# Shaping a minibinder for a bacterial rRNA methyltransferase

The target is a bacterial rRNA (guanine-N2)-methyltransferase, an enzyme that methylates ribosomal RNA; the sequence here may be just one domain. The site combines a helix near the start of the chain with strand and loop residues from further along.

Target sequence: MCSPALHWILARFFLQHLPHDIEGEIVDLGCGNGVIGLQALEQNPQAEVLFVDESYMAVASSQLNVELNRPQDLACCQFRVNNVLSGFPSDRLHAVLCNPPFHQQHAVTDHLAWQMLRDAKRCLQYGGELRIVGNRHLGYHQKMKKLFGNCELVASNAKFVVLRSVKLR

Starting binder, 66 residues: QSIIEEFVEFLLKEMKKEGNIEAVRELERLQKMFKNGEDPDEIDFLLYRLIKKFGLEHLIDKWVKD

Computed backbone of the complex, before any changes:
Amino acid sequence: MCSPALHWILARFFLQHLPHDIEGEIVDLGCGNGVIGLQALEQNPQAEVLFVDESYMAVASSQLNVELNRPQDLACCQFRVNNVLSGFPSDRLHAVLCNPPFHQQHAVTDHLAWQMLRDAKRCLQYGGELRIVGNRHLGYHQKMKKLFGNCELVASNAKFVVLRSVKLR
Amino acid sequence: QSIIEEFVEFLLKEMKKEGNIEAVRELERLQKMFKNGEDPDEIDFLLYRLIKKFGLEHLIDKWVKD
Repeated sequence: MCSPALHWILARFFLQHLPHDIEGEIVDLGCGNGVIGLQALEQNPQAEVLFVDESYMAVASSQLNVELNRPQDLACCQFRVNNVLSGFPSDRLHAVLCNPPFHQQHAVTDHLAWQMLRDAKRCLQYGGELRIVGNRHLGYHQKMKKLFGNCELVASNAKFVVLRSVKLR
Repeated sequence: QSIIEEFVEFLLKEMKKEGNIEAVRELERLQKMFKNGEDPDEIDFLLYRLIKKFGLEHLIDKWVKD
């Protein structure tokens, strides 16, 4: 099955700007086929990676991709079908990495965007980070700054941004 | 205009410049699907397949510099 072009194009940019040397739990939120989580395993060899998506097919695809490309890392992975991070423990995750789906890239889906941001903040430990890729006009910067009290521009090009917020309180 | 429509327009410009008539035809079909209000998810999947079919990955890098 082909990946949606926008999600794939954004993933190409996001892959260049993922965190390094995280020890602990990283979530690939809205994981799709799991390419972001796979790269996170590569760059963060002391981390455990949780692949989370609402789609059963996406979670199955991500598990197959780990099995094919990094089978020795399976013991460090979990695969969960879930509505964002509902029911996940608070204050535990070291990072949440998110490439939001195409329909969440539009302003009309503000409620879904806020749910994702609030869930991520709740589940992050203090000092943990949320990192998001998106097009430049999505307004995530203002939402993240409002919710976390900070928002760093990690990288940008003419079309896309990678944004980072840290849970400080 | 959505960011996907913007990219399709960019690809059309590049394929016309290269004289790739087959790619132009398929990209114009996608443009028509946008104008007809067809399913954006289906258009997005078709765009992915066209990028792979014609080897247009290098144009993503060119487009993001524009």

All structures and binding effects described here are predicted by computation, not measured in a laboratory. Each mutant is built on, and compared with, the baseline, meaning the best design so far. Substitutions are always in the binder, and target residues are labelled as such.

## Around the target's first helix

Q: What does I3K+E57S do to the starting design?

A: The predicted effect is strongly negative. Binder I3, in helix 1, rests against target L6, N135 and F160, while binder E57, in helix 4, lies against target W8. The mutant cannot be placed reliably on the target. A charge in the largely nonpolar surroundings of position 3 may be costly, but either substitution could be responsible.

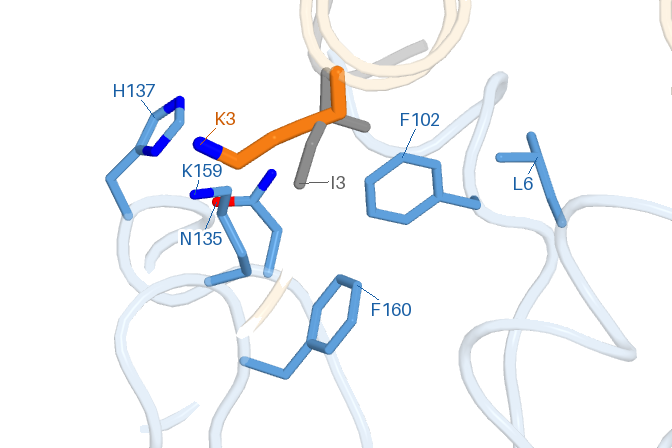
I3K, with the old side chain in gray, the new one in orange, and target residues including L6, N135 and F160 in blue. The close-ups each come from a single predicted structure, whose polar contacts are dashed; the description keeps to bonds found in a majority of the models.

Q: How does D44N, in helix 3, fare?

A: It brings a predicted gain and becomes the baseline. Like aspartate, asparagine touches target P4, shares a backbone hydrogen bond with target A5 and bonds to the backbone of target L6, but it gives up the other contacts with target A5. Binder Y48 gains a hydrogen bond to the backbone of target M1, while binder I4 leaves target F102. This exchange does not clearly explain the gain.

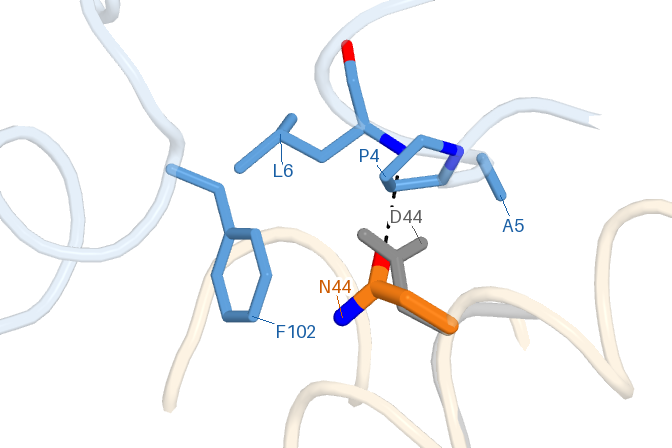
D44N beside target P4, A5, L6 and F102.

Q: What follows from E57G?

A: A large predicted loss. Glycine has no side chain to replace the glutamate against target W8. Binder N44 also loses its backbone bond with target A5, and binder F45 leaves target S3 and P4. Glycine may loosen helix 4 as well, disturbing how the whole binder sits.

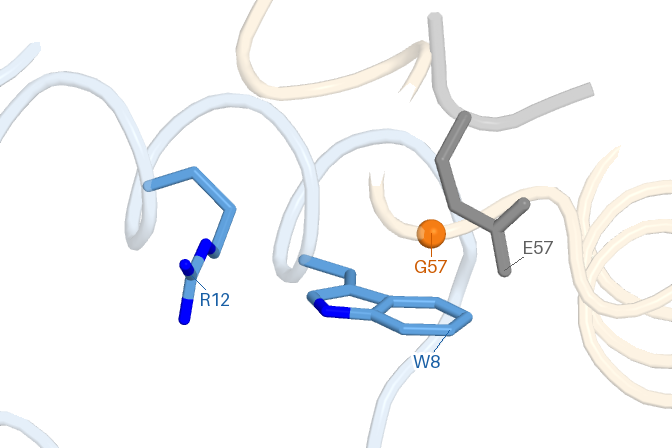
E57G with target W8 and R12.

Q: What is the effect of S2V+K52E?

A: The pair is predicted to be very damaging. Binder S2, in a loop, has no lasting target contact, whereas binder K52, in helix 3, lies against target W8. No dependable bound arrangement emerges. Lysine generally suits an aromatic face better than glutamate does, although K52E is not tested alone.

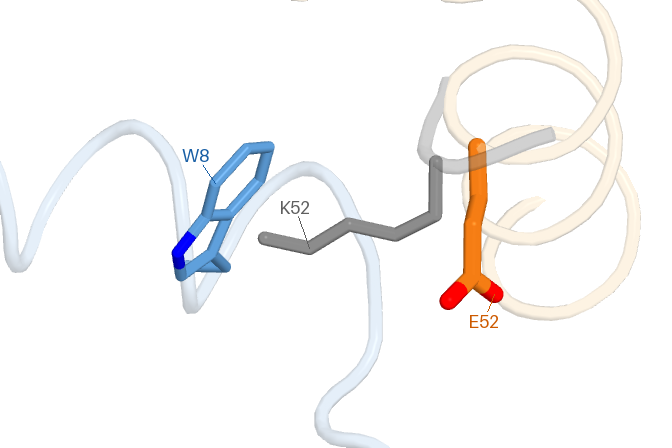
K52E next to target W8.

Q: What happens with L47W?

A: The mutant is predicted to bind far more weakly. The helix 3 leucine sits against the small target A5, and with tryptophan the binder finds no convincing fit. There is probably too little room for the larger ring system.

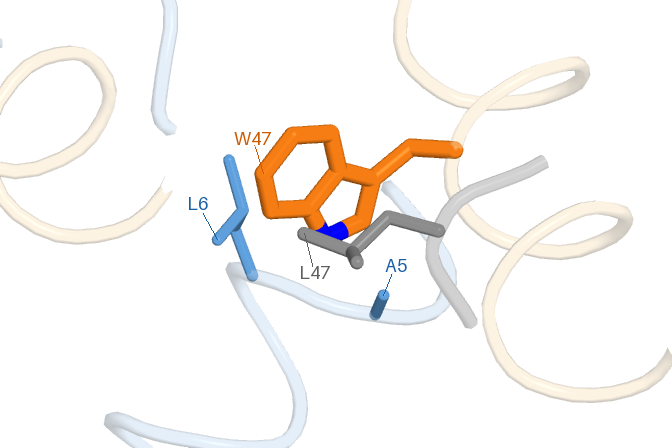
L47W near target A5 and L6.

Q: And the neighboring substitution, Y48V?

A: Its predicted effect is strongly negative. The tyrosine spans target C2, S3, A5 and W8 and bonds to the backbone of target M1. With valine, the binder's placement becomes uncertain, plausibly because this short side chain offers neither the reach nor the hydroxyl.

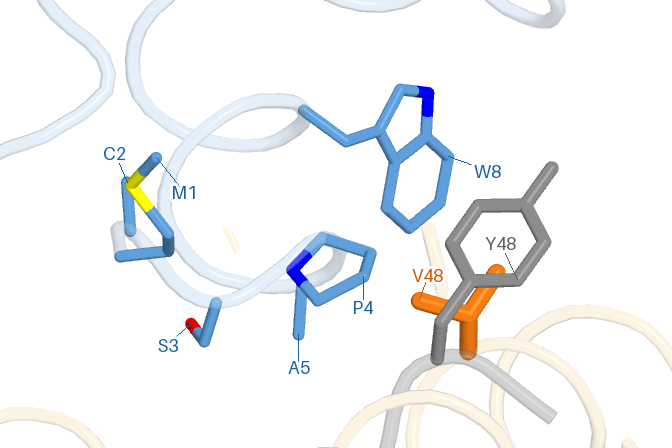
Y48V among target M1, C2, S3, A5 and W8.

## The target's K159 loop and the edges of the site

Q: How does V64N, in helix 4, compare with the baseline?

A: It is predicted to be very harmful. Valine nestles against target N157, K159 and F160, and its backbone bonds to that of target A158. The mutant yields no trustworthy complex. A polar amide may be a poor substitute for this nonpolar packing.

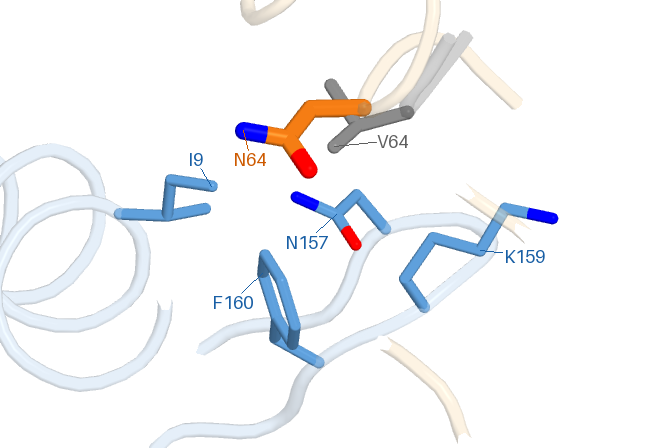
V64N, laid onto the earlier design's pose, with target I9, N157, K159 and F160.

Q: What does E6Y do in helix 1?

A: It causes a large predicted loss. Glutamate forms a salt bridge with target K159, and the tyrosine mutant has no well-defined position on the target. Removing the charge and adding bulk may both contribute.

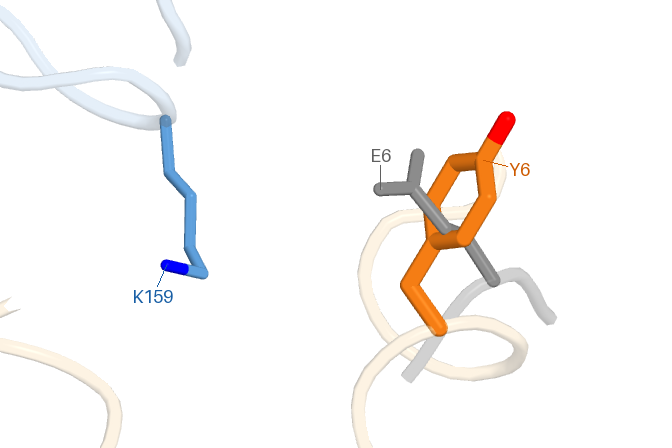
E6Y beside target K159.

Q: What comes of I21K+P40I?

A: The pair is predicted to be tolerated, with essentially no change, so the baseline stays. Binder position 21, in helix 2, makes no persistent target contact with either side chain. In helix 3, binder P40 touches target F102, and isoleucine reaches target H106 as well. An added contact need not bring a net gain.

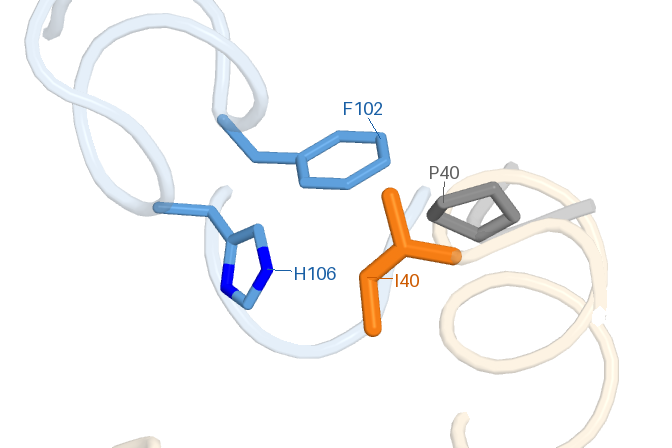
P40I with target F102 and H106.

Q: How does W63E+D66L fare?

A: This mutant is predicted to bind much more weakly. Binder W63, in helix 4, covers target K159 and F160, while the binder's terminal D66 only grazes target A158. The new complex is too uncertain to read. Losing the aromatic surface seems the likelier cause, but the two effects are not separated.

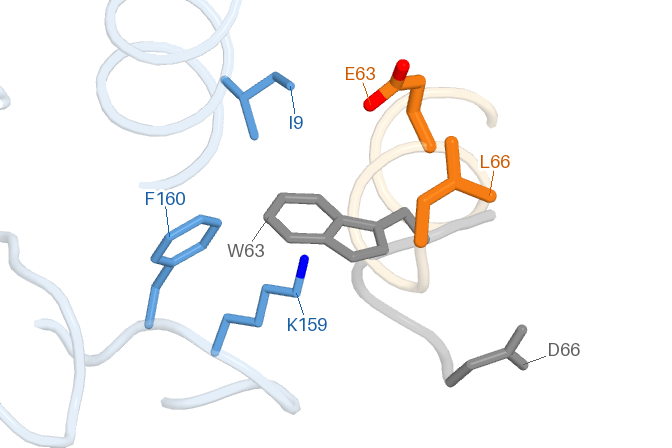
W63E+D66L with target I9, K159 and F160.

## The binder's helices across the site

Q: What is the result of F45L+K52R?

A: A large predicted loss. On helix 3, binder F45 lies over target C2, S3 and P4, and binder K52 meets target W8. Although both substitutions keep the general chemistry, no reliable docking remains. The old contacts do not reveal which one matters.

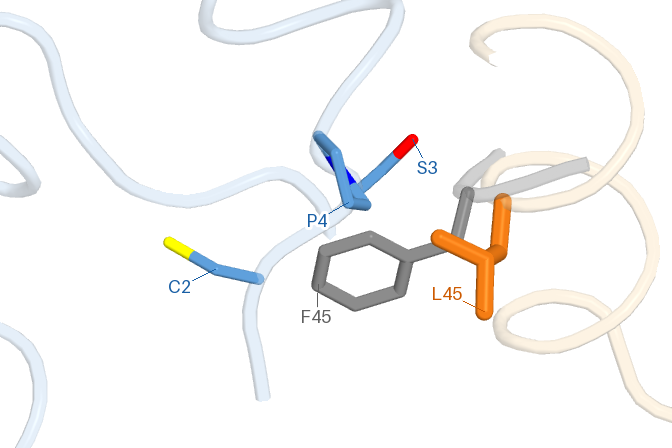
F45L near target C2, S3 and P4.

Q: What does D41V+N44F do to the same helix?

A: It is predicted to be highly damaging. Binder D41 only brushes target F102, but binder N44 hydrogen-bonds to the backbone at target A5 and L6. The mutant settles into no clear binding position. A phenyl ring cannot replace the amide's hydrogen bonding and may crowd this spot, though D41V could contribute.

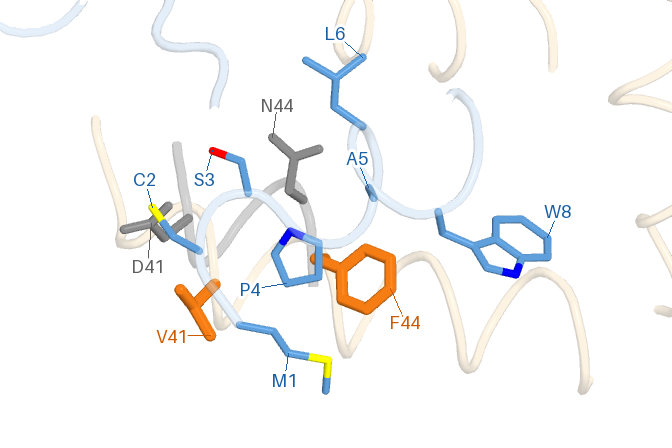
D41V+N44F with target residues including S3, P4, A5 and L6.

Q: What about I60Q+K65R, in helix 4?

A: The predicted effect is strongly negative. Binder I60 fits among target W8, I9 and R12, whereas binder K65 scarcely reaches target A158. The mutant's contacts cannot be assigned with confidence. A polar group in place of the well-packed isoleucine is the more plausible cause.

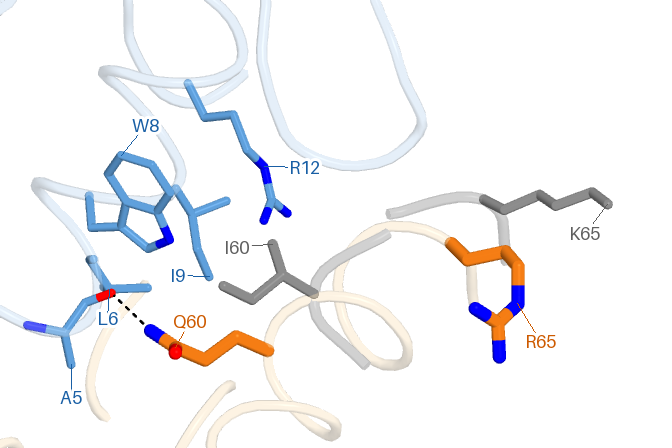
I60Q+K65R with target residues including W8, I9 and R12.

Q: How does I4L+F45K compare?

A: It gives a predicted loss. In helix 1, leucine keeps the isoleucine's contact with target L6 and adds target F102, but the new lysine loses the phenylalanine's hold on target C2, S3 and P4. Binder N44 gains contacts with target A5, while binder Y48 loses its bond to target M1. Neither substitution can be singled out.

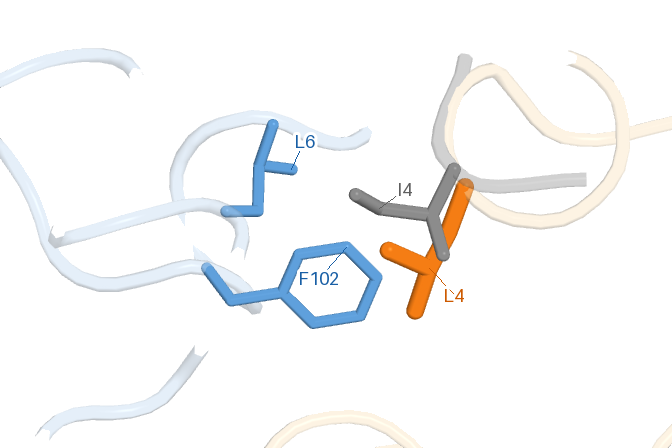
I4L beside target L6 and F102.

Q: What happens with E6M?

A: It is predicted to be harmful. Methionine still touches target K159 but cannot form the salt bridge. Binder I4 and W63 gain contacts, while binder P40, N44 and F45 lose some. Together with E6Y, this suggests that a negative charge serves better here than packing alone.

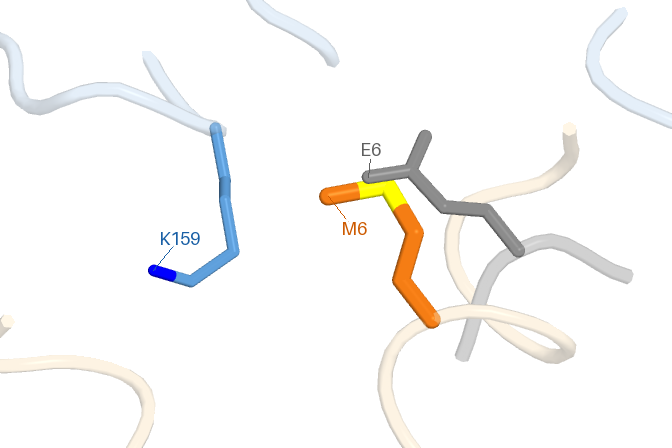
E6M next to target K159.

Q: What is the effect of I60R?

A: The mutant is predicted to bind far more weakly, and it has no credible placement on the target. Arginine would bring a long, positive side chain to where isoleucine meets target W8, I9 and the likewise positive R12. A need for compact nonpolar packing would fit both this mutant and the one containing I60Q.

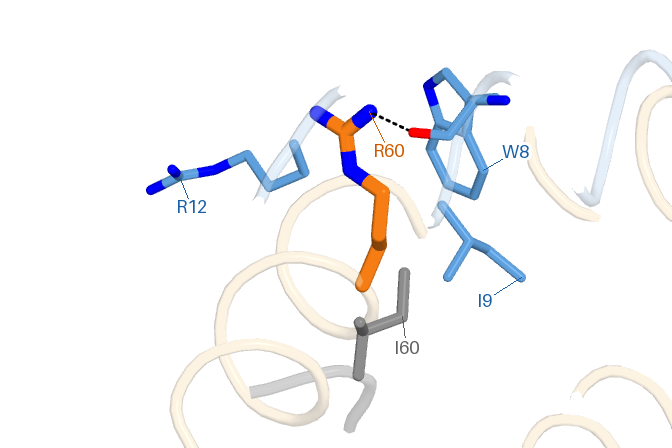
I60R among target W8, I9 and R12.

## The target's N-terminus and charged flanks

Q: What comes of D41Y+F45K?

A: The pair is predicted to be advantageous and joins D44N in the baseline. Where aspartate hardly reached target F102, tyrosine lies against target P4 and F102. Of the phenylalanine's partners, lysine keeps only target C2. Binder P40 gains target H106, and binder Y48 loses its bond to target M1. Since F45K also appears in a predicted loss, the tyrosine may be compensating for the missing ring, but it is never tested alone.

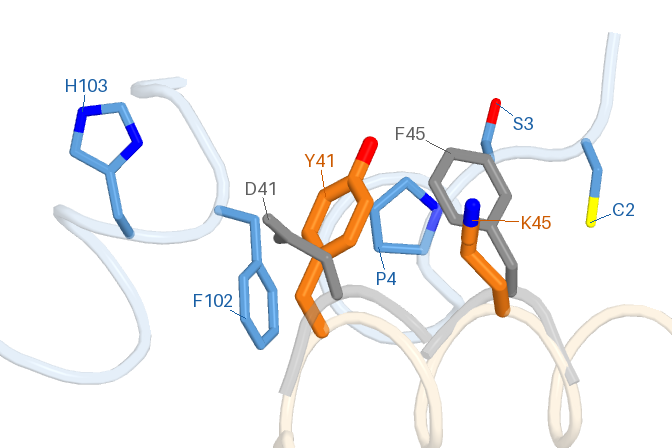
D41Y+F45K with target C2, S3, P4, F102 and H103.

Q: How does N44D, which restores the starting residue, fare?

A: The mutant is predicted to bind more tightly and becomes the baseline. The binder shifts: position 44 now touches target S3 and A5 instead of P4 and F102, and its side chain bonds to the backbone of target A5 as well as L6, while the backbone-to-backbone bond disappears. Binder I4, E6 and K45 gain packing, whereas binder P40 and Y41 lose some. Aspartate suits the exposed NH groups at the start of a helix, but asparagine was favored earlier, so the preference appears to depend on binder positions 41 and 45.

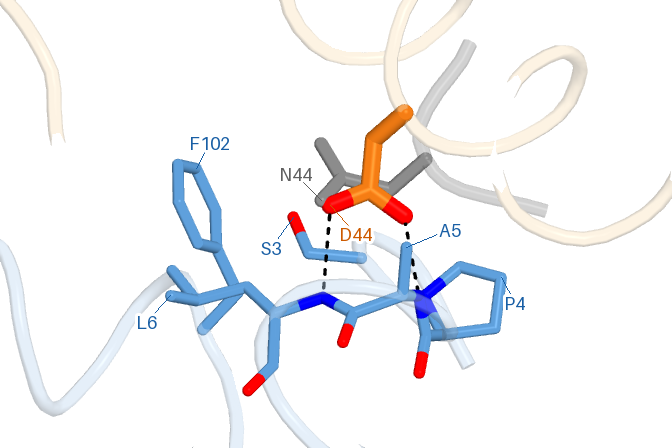
N44D beside target S3, P4, A5, L6 and F102.

Q: What does E6P+D61Y do?

A: Its predicted effect is negative. Proline loses the glutamate's packing and salt bridge with target K159, and it may distort helix 1. In helix 4, tyrosine leans on target R12 where aspartate formed a salt bridge. Binder S2 gains a hydrogen bond to target N135, apparently too little to compensate. Either substitution could account for the loss.

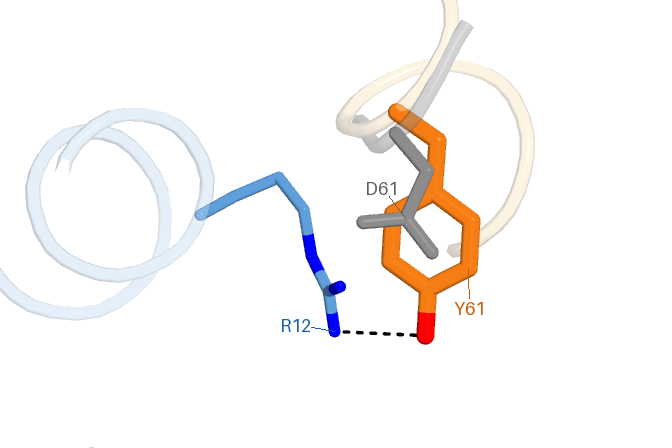
D61Y next to target R12.

## The whole interface

The best design overall is the starting binder with D41Y+F45K, position 44 having returned to aspartate. It shows a large predicted gain over the start, and its interface is modelled with confidence.

Final sequence: QSIIEEFVEFLLKEMKKEGNIEAVRELERLQKMFKNGEDPYEIDKLLYRLIKKFGLEHLIDKWVKD

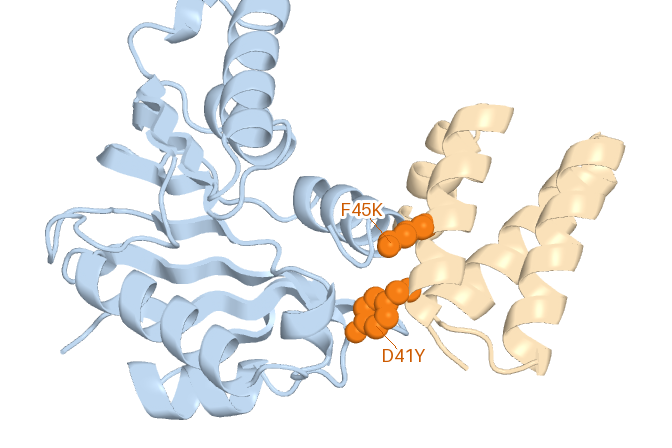
The final complex, with the target in pale blue, the binder in pale orange, and the side chains from D41Y+F45K as orange spheres.

The predictions favor a binder that covers target A5, L6, W8, I9 and F160 with well-fitted nonpolar side chains. Single substitutions support leucine at binder position 47, tyrosine at 48, isoleucine at 60 and valine at 64, along with glutamate at 57 against target W8. Binder I3, K52 and W63 also appear important, though that evidence comes only from paired substitutions.

Around this core, the predictions favor an acidic side chain at binder position 6, facing target K159, and less certainly at 61, facing target R12. Binder position 44 calls for a small hydrogen-bonding side chain at the start of the target helix, with aspartate preferred alongside binder Y41 and K45. They argue against bulky rings at binder positions 44 and 47, a short side chain at 48, glycine at 57, polar or charged groups at 60 and 64, and removal of the charge at 6.